A tryptophan in a loop of the target, an actinomycete acetyltransferase, was the landmark of this binding site, with a helix and a short strand of a 70-residue minibinder both resting against it. All the structures and binding outcomes described here came from computation rather than experiment.

Target sequence: MSNGQLYLSSDPEITAASIAGKSLAQRINRLDFAELDQRNELLTQLLGTFGEGSTVVPDIKVDYGFNVHLGRNVFVNFDSVFLDVCPIILGDNCQIGPRAQFLAPLHPVENHELRAAGWEYGAPITVGDNVWFGGGVTVCAGVTIGANTVVGAGSVVTKDLPAGVLAVGSPARVIREL

Starting binder sequence: SIRELFEEFKKELDKLPLDLENANKRQAIYIRWTRAVKANYPPAERTEWARLYDQLVKENPGVLLRKRAQ

Predicted starting complex, target first:
């Protein structure tokens, strides 16, 4: 058995699910932009939940796709990345600027041996209803963002944000209530 | 109910020790059940399934541990 075969088939069910999600995302990204109905059909197949009225503007990148849950009337602009090793949930009416990154995977920080051996884990990401991200927002693993919050462009959200605030920066900090 | 289904999933998951040897098998179980939920349940219940799993992971971080293929 070759080394490549051993690594790829250490768990074929996980590998197949990842390939299926990534391949479907590639199909979405290759569609002519005017193929709106087909894009939405493929997004429904890719995502765990693709709520009524929601829009995703390609390109989209995923680990699996089925762990991504978009509520109703969610708008996701260009070049989003959903590393959905566990659930990533966006509530209703979210407006997500381009180049948003939802980074649910983690590698062991303190345990150098597990990290070197290729072990990873993750923590889910949850975004409440009616949240607005400016462009280039990164959300780290395990973060919950409360409803009605606005995250300024270029921010890196490393900790939970309460509902109804404006937060900016890297790391993002609450600068005022809304 | 999706909550009853989640309890059955937890029973299957709990048959495997929470250790490095069984980590990828546990992830495969999660993937299998999640795909079945997506195939057989409406969107609101899929989202509830995801929230239940979120809670499980937050309470037991090792549940999500896996070895990435190289």
């Amino acid at each position: 058995m070759s080394n490549g075969q051993l690594y790829l088939s250490s768990d074929p069910e996980i590998t197949a699910a990842s390939i299926a999600g990534k391949s479907l995302a590639q199909r979405i990204n290759r569609l002519d932009f005017a193929e709106l109905d087909q894009r939405n059909e493929l997004l429904t197949q890719l995502l765990g939940t693709f709520g009524e009225g929601s829009t995703v503007v390609p390109d989209i990148k995923v680990d699996y796709g089925f762990n991504v849950h978009l509520g109703r009337n969610v708008f996701v602009n260009f070049d989003s990345v959903f590393l959905d090793v566990c659930p990533i949930i966006l509530g209703d009416n979210c407006q997500i600027g381009p180049r948003a990154q939802f980074l649910a995977p983690l590698h062991p920080v303190e345990n150098h041996e597990l990290r070197a051996a290729g072990w990873e884990y993750g923590a889910p990401i949850t975004v409440g209803d009616n949240v607005w991200f400016g462009g280039g927002v990164t959300v780290c693993a395990g973060v919950t963002i409360g409803a009605n919050t606005v995250v300024g462009a270029g921010s890196v959200v490393t900790k939970d944000l309460p509902a109804g605030v404006l937060a900016v920066g890297s790391p993002a900090r609450v600068i005022r209530e809304l | 109910s999706i909550r009853e289904l989640f309890e059955e999933f937890k029973k299957e998951l709990d048959k495997l020790p929470l250790d490095l040897e069984n980590a990828n098998k546990r992830q495969a179980i999660y993937i299998r059940w999640t795909r079945a939920v997506k195939a057989n349940y409406p969107p609101a219940e899929r989202t509830e399934w995801a929230r239940l799993y979120d809670q499980l992971v937050k309470e037991n971080p090792g549940v999500l541990l896996r070895k990435r293929a190289q």

That tryptophan, W119, met binder residues L20, A23, L65 and K67. The binder's second helix continued across target I14, A17 and F66, while its third helix covered target H69, P87, I89 and P124. Near the binder's C terminus, R66 in the strand held target E120 through both a backbone hydrogen bond and a salt bridge. Each candidate was made from, and compared with, the best design so far, called the parent sequence.

The first candidate combined T47G and D54K in the third helix. T47 had hydrogen-bonded to target T49, while D54 had lain against target P87 and P124 and hydrogen-bonded to T126. The pair was predicted to be severely damaging, and no reliable binding pose emerged. Glycine may have loosened the helix while removing a hydroxyl, or lysine may have fitted poorly beside the prolines.

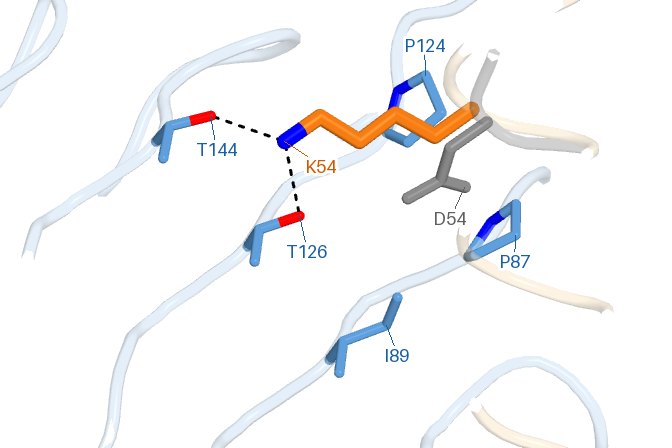
The D54K site, with the old side chain in gray, the new one in orange, and target P87, P124 and T126 in blue. These views use one predicted model apiece and draw its polar contacts as dashes; the discussion ignores those that don't recur across predictions.

Next came L5V, at a first-helix position with no lasting target contact, and K in place of R at binder position 68 (R68K). This tail arginine had made a backbone hydrogen bond to target G118 and a salt bridge to E120. Together the mutations were predicted to be advantageous, and both entered the parent sequence. K68 kept the backbone bond and still lay against target E120, but without the salt bridge. The contacts did not explain the gain.

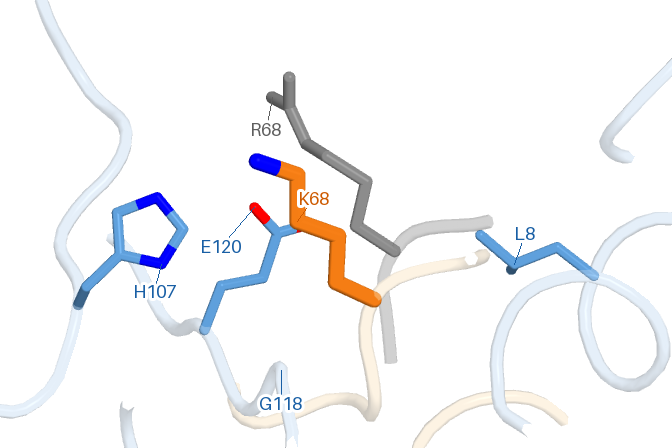
Binder mutation R68K beside target G118 and E120.

A50W placed a tryptophan in the third helix, where alanine had nestled among target H69, P87 and I89. This mutation was predicted to be highly damaging. The binder could no longer be placed with confidence, probably because a space suited to a methyl group could not take an indole ring without forcing the helix away.

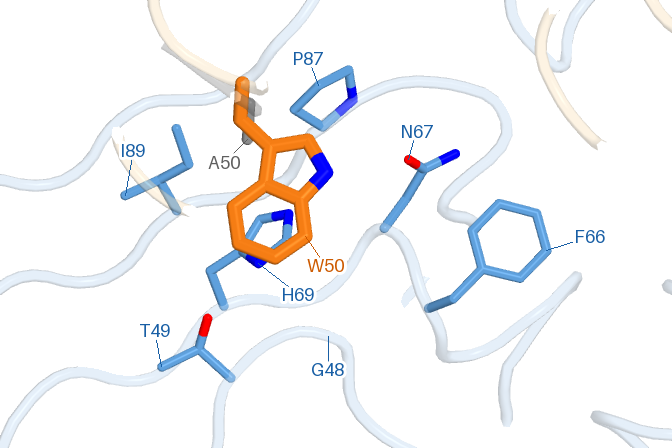
Binder mutation A50W among target H69, P87 and I89.

In the second helix, A28Y was paired with K38T. A28 had only grazed target D11, E13 and I14, whereas K38 had hydrogen-bonded to the backbone of target Q45 and L47. The predicted damage was large, with no dependable pose. Threonine was probably too short to reach the carbonyls at the end of that target helix, although the bulky tyrosine could also have contributed.

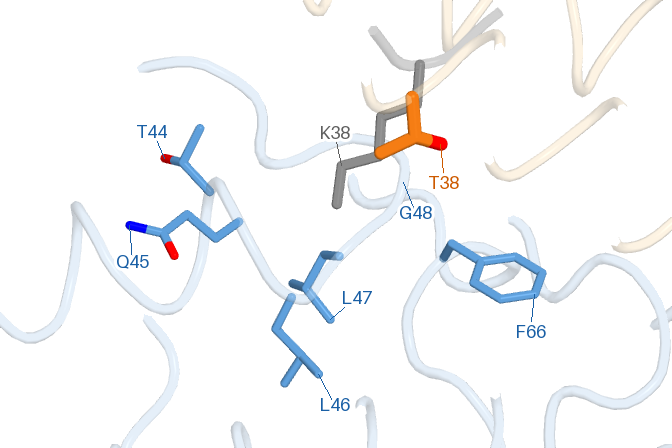
Binder mutation K38T near target Q45, L47 and F66.

Another candidate changed the same lightly touching alanine, as A28K, and added T47S at the binder's hydrogen bond to target T49. These were predicted to be tolerated, with no real change, so the parent sequence stayed. K28 lay along target D11, E13 and I14 and formed a salt bridge with D11, while the serine hydroxyl preserved the bond to T49. Salt bridges exposed to water often add little, which may have been the case here.

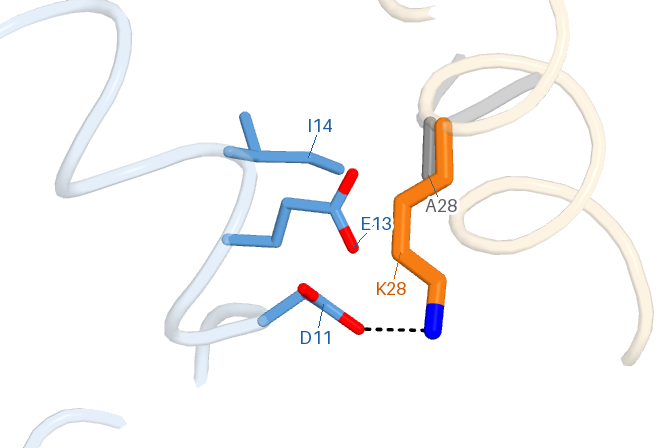
Binder mutation A28K with target D11, E13 and I14.

A50E and L65H were then tried together. The alanine had faced target H69, P87 and I89, and the strand leucine had rested on target E120 and Y121. This combination was predicted to be very damaging and gave no trustworthy pose. Burying a larger, charged side chain at binder position 50 seemed a likely cause, in keeping with the tryptophan result, but the histidine's share could not be separated.

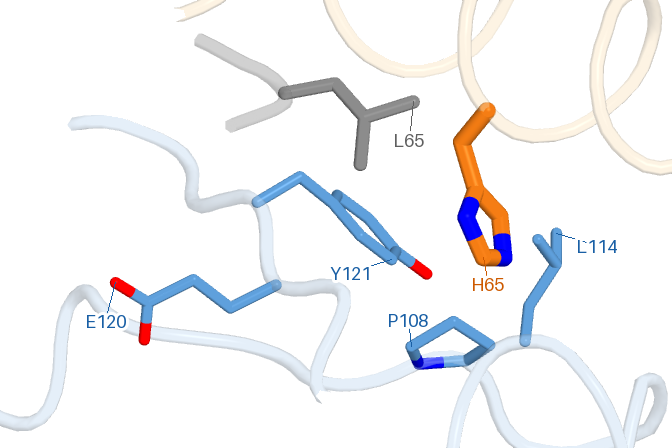
Binder mutation L65H, laid onto the parent's pose, near target L114, E120 and Y121.

Y30T shortened a second-helix residue that had both leaned on target N67 and hydrogen-bonded to it. The mutation was predicted to be damaging. T30 made no persistent target contact, and a new contact between binder R35 and target F66 did not compensate. Threonine also carries a hydroxyl, but apparently lacked the reach and surface of the tyrosine ring.

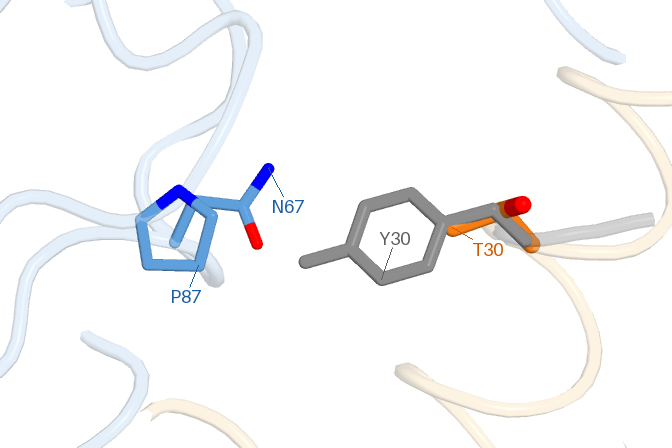
Binder mutation Y30T beside target N67 and P87.

In the loop before the binder's strand, L64A trimmed a leucine that had touched target C86 and G122. It was predicted to be advantageous and was carried forward. A64 stayed against target G122 and gained a backbone-to-backbone hydrogen bond with it, while binder V57 took up contact with C86. The smaller side chain probably let the two main chains settle closer together.

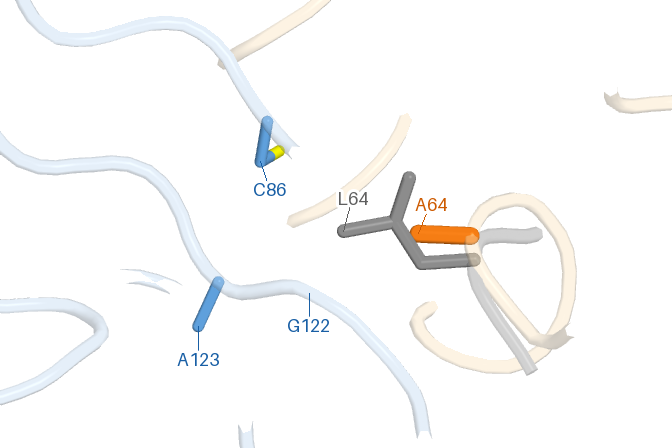
Binder mutation L64A with target C86, G122 and A123.

Q27K and R32P both fell in the second helix, where Q27 had rested on target I14 and R32 had formed a salt bridge with target E13. Their joint effect was predicted to be damaging. K27 kept its contact and added a hydrogen bond to the backbone of target V85, but P32 only brushed E13, and binder A64 lost its bond to target G122. Proline was the likelier culprit, since it removed the charge and tends to distort helices.

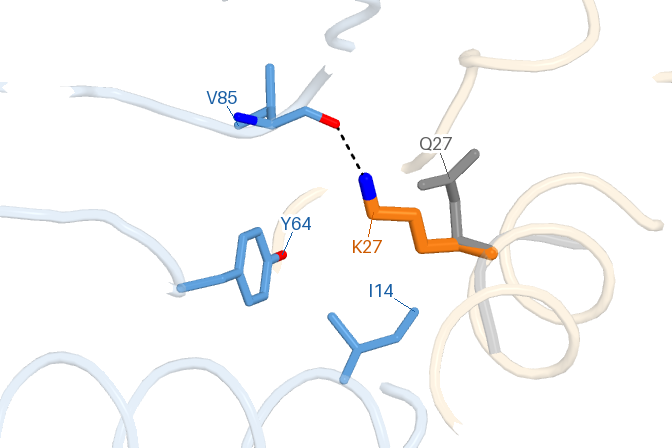
Binder mutation Q27K among target I14, Y64 and V85.

A23I enlarged a second-helix alanine lying on target W119, while R46L replaced a third-helix arginine that had hydrogen-bonded to the backbone of target G48. The two were predicted to be strongly damaging. I23 still met the tryptophan, and L46 touched target G48 and H69 but could not make the hydrogen bond. Farther along, binder V57 and K58 lost their packing against target C86 and P124, and A64 lost its bond to target G122. Either mutation might have unsettled those distant contacts.

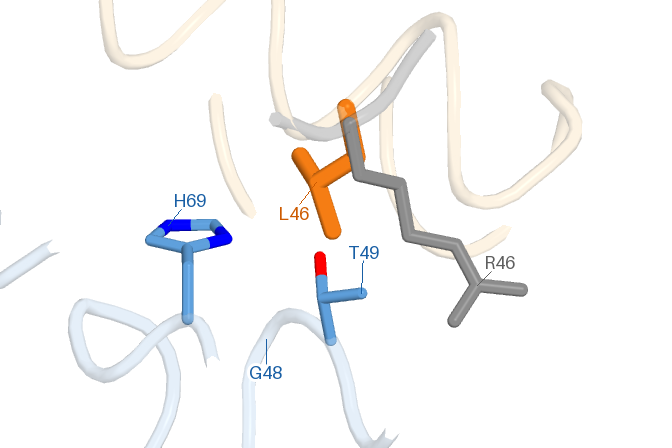
Binder mutation R46L near target G48, T49 and H69.

N24Y put an aromatic ring in the second helix, where asparagine had touched target I14. This was predicted to be damaging. Y24 reached target L8 instead, and the binder shifted, gaining contacts with target Y64 and F66 but giving up others with A17, C86 and P87. The ring may have been too large for the original arrangement.

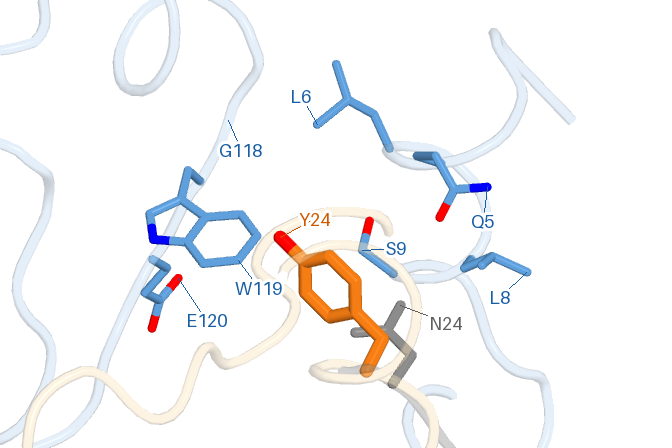
Binder mutation N24Y with target L8, S9 and W119.

T47R came with A64L, which restored the loop leucine. T47 had hydrogen-bonded to target T49, and A64 to the backbone of target G122. The prediction marked the pair as damaging. R47 lay against target T49 and H69 without the hydrogen bond, and in a shifted pose L64 merely skimmed target Q5, L6 and L114. Undoing the helpful alanine probably accounted for part of the loss.

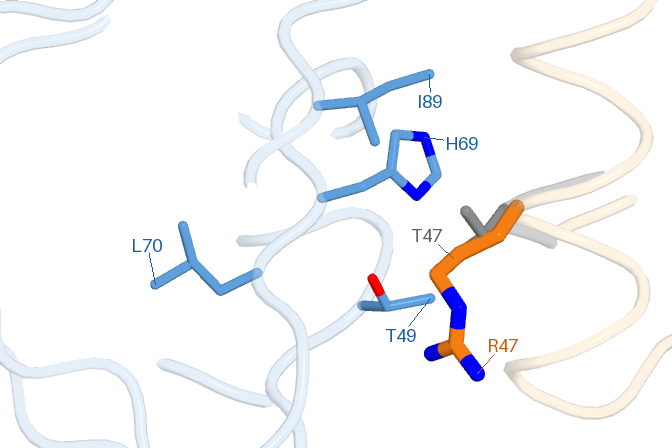
Binder mutation T47R beside target T49, H69 and I89.

T34E and L65R introduced charges where the second helix had met target F66 and the strand had covered target W119 and Y121. They were predicted to be severely damaging. E34 remained on F66, while R65 hydrogen-bonded to target Y64 and engaged E120 through its backbone and a salt bridge, as binder R66 had in the parent. The binder moved, and A64 came away from target G122. The strand may have slipped out of register, and a carboxylate against a phenyl ring was probably also unfavorable.

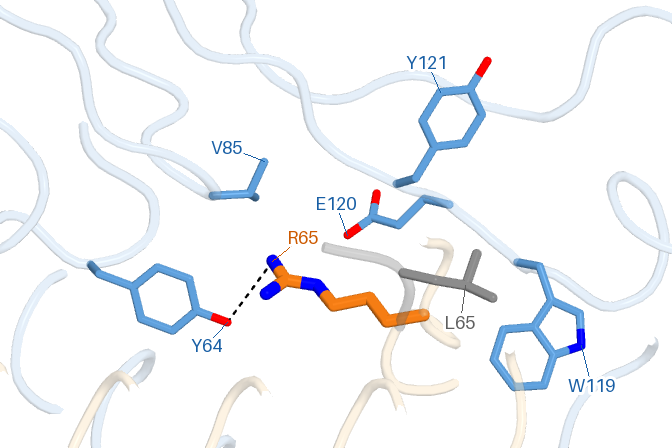
Binder mutation L65R among target Y64, W119, E120 and Y121.

T47K again replaced the hydrogen-bonding partner of target T49, this time alongside Q70L at the binder's tip, which had no stable target contact. The combination was predicted to be damaging. K47 rested on target T49 and H69 without the bond, L70 reached target T15, and binder I31 picked up target Y64. As with arginine at this position, the added packing may not have repaid the missing hydroxyl, though the leucine's effect was not isolated.

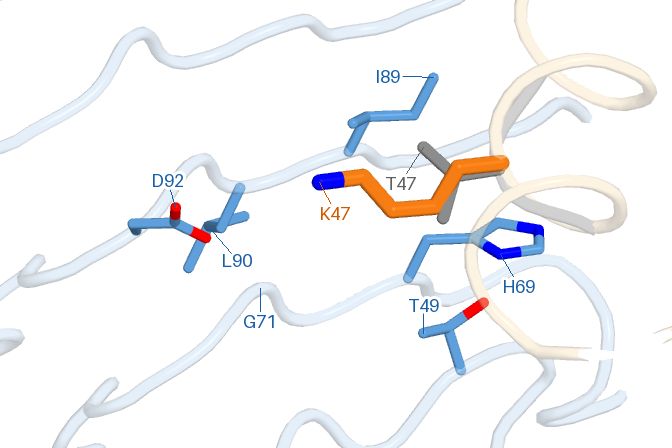
Binder mutation T47K near target T49, H69 and I89.

I31R and R32G altered neighbors in the second helix. The isoleucine had sat among target I14, A17 and F66, and the arginine had paired with target E13. Heavy damage was predicted, and no convincing pose remained. Plausibly, a charge was unwelcome in that hydrophobic patch, while glycine both removed the salt bridge and weakened the helix.

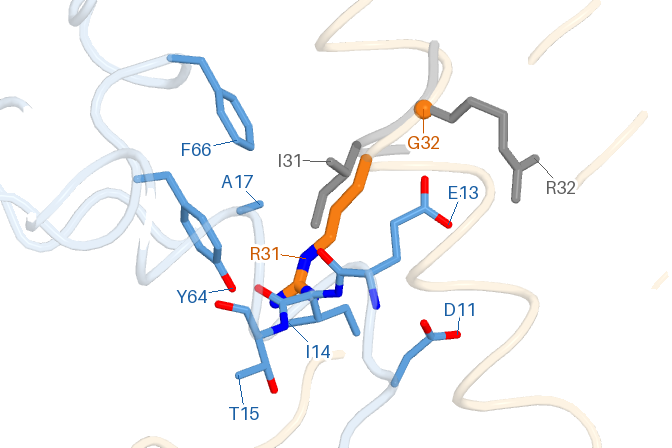
Binder mutations I31R and R32G, laid onto the parent's pose, with target E13, I14, A17 and F66.

Q70D changed only the binder's terminal glutamine, which had no regular partner on the target. It was predicted to be tolerated, making essentially no difference, and was not kept. D70 found no partner either, which probably explained the indifference, although binder I31 gained contact with target Y64.

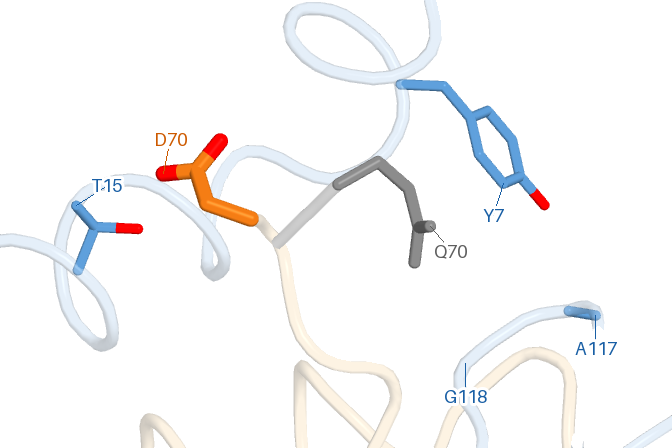
Binder mutation Q70D with target Y7, T15, A117 and G118.

D54S shortened the third-helix aspartate lying on target P87 and P124, and A69P changed a tail residue with no sustained target contact. The pair was predicted to be advantageous, and both were retained. S54 kept only the P124 contact, and P69 lightly touched target T15. Elsewhere, binder K25 gained a backbone hydrogen bond to target S10, and I31 met target Y64. A small, neutral serine may have suited the proline-lined surface, or the new proline may have stiffened the tail, but neither was tested alone.

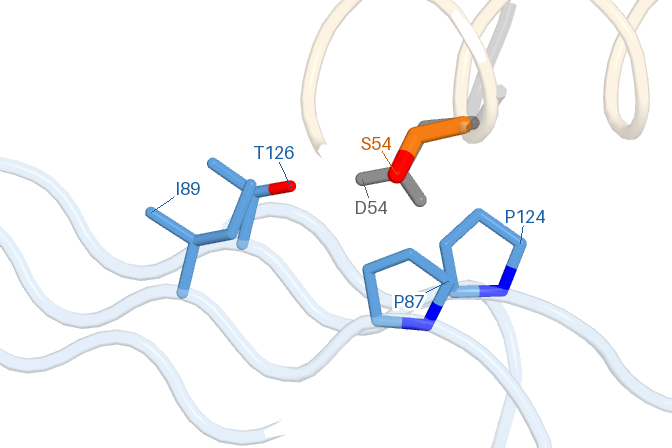
Binder mutation D54S beside target P87, P124 and T126.

That candidate was the best overall. It carried L5V, D54S, L64A, R68K and A69P, and was predicted to be far better than the starting design, with a confidently modelled interface.

Final binder sequence: SIREVFEEFKKELDKLPLDLENANKRQAIYIRWTRAVKANYPPAERTEWARLYSQLVKENPGVALRKKPQ

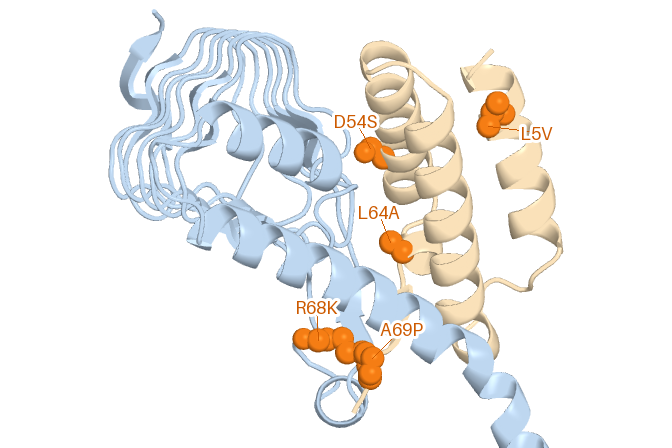
The whole final complex, with the target in pale blue, the binder in pale orange, and side chains that differ from the start as orange spheres.

For this target, the predictions favored a second helix with hydrophobic I31 on the target's I14, A17 and F66 patch, a tyrosine at 30 long enough to reach target N67, and a compact residue at 24. They favored long, basic side chains at binder 32, 38 and 46, the first for target E13 and the others for the target backbone from T44 to G48. The third helix did best with a small hydroxyl at 47, alanine at 50 and perhaps serine at 54. Beyond it, alanine at 64 and leucine at 65 suited a main chain bonded to target G118, E120 and G122, with the leucine covering W119 and Y121.

The predictions disfavored bulk at binder 24 and 50, charge at the nonpolar contacts of 31, 34, 50 and 65, and glycine or proline within the contacting helices. The side-chain size preferences at 24, 30, 50 and 64 rested on single mutations, while the rest were inferred from pairs and were less certain.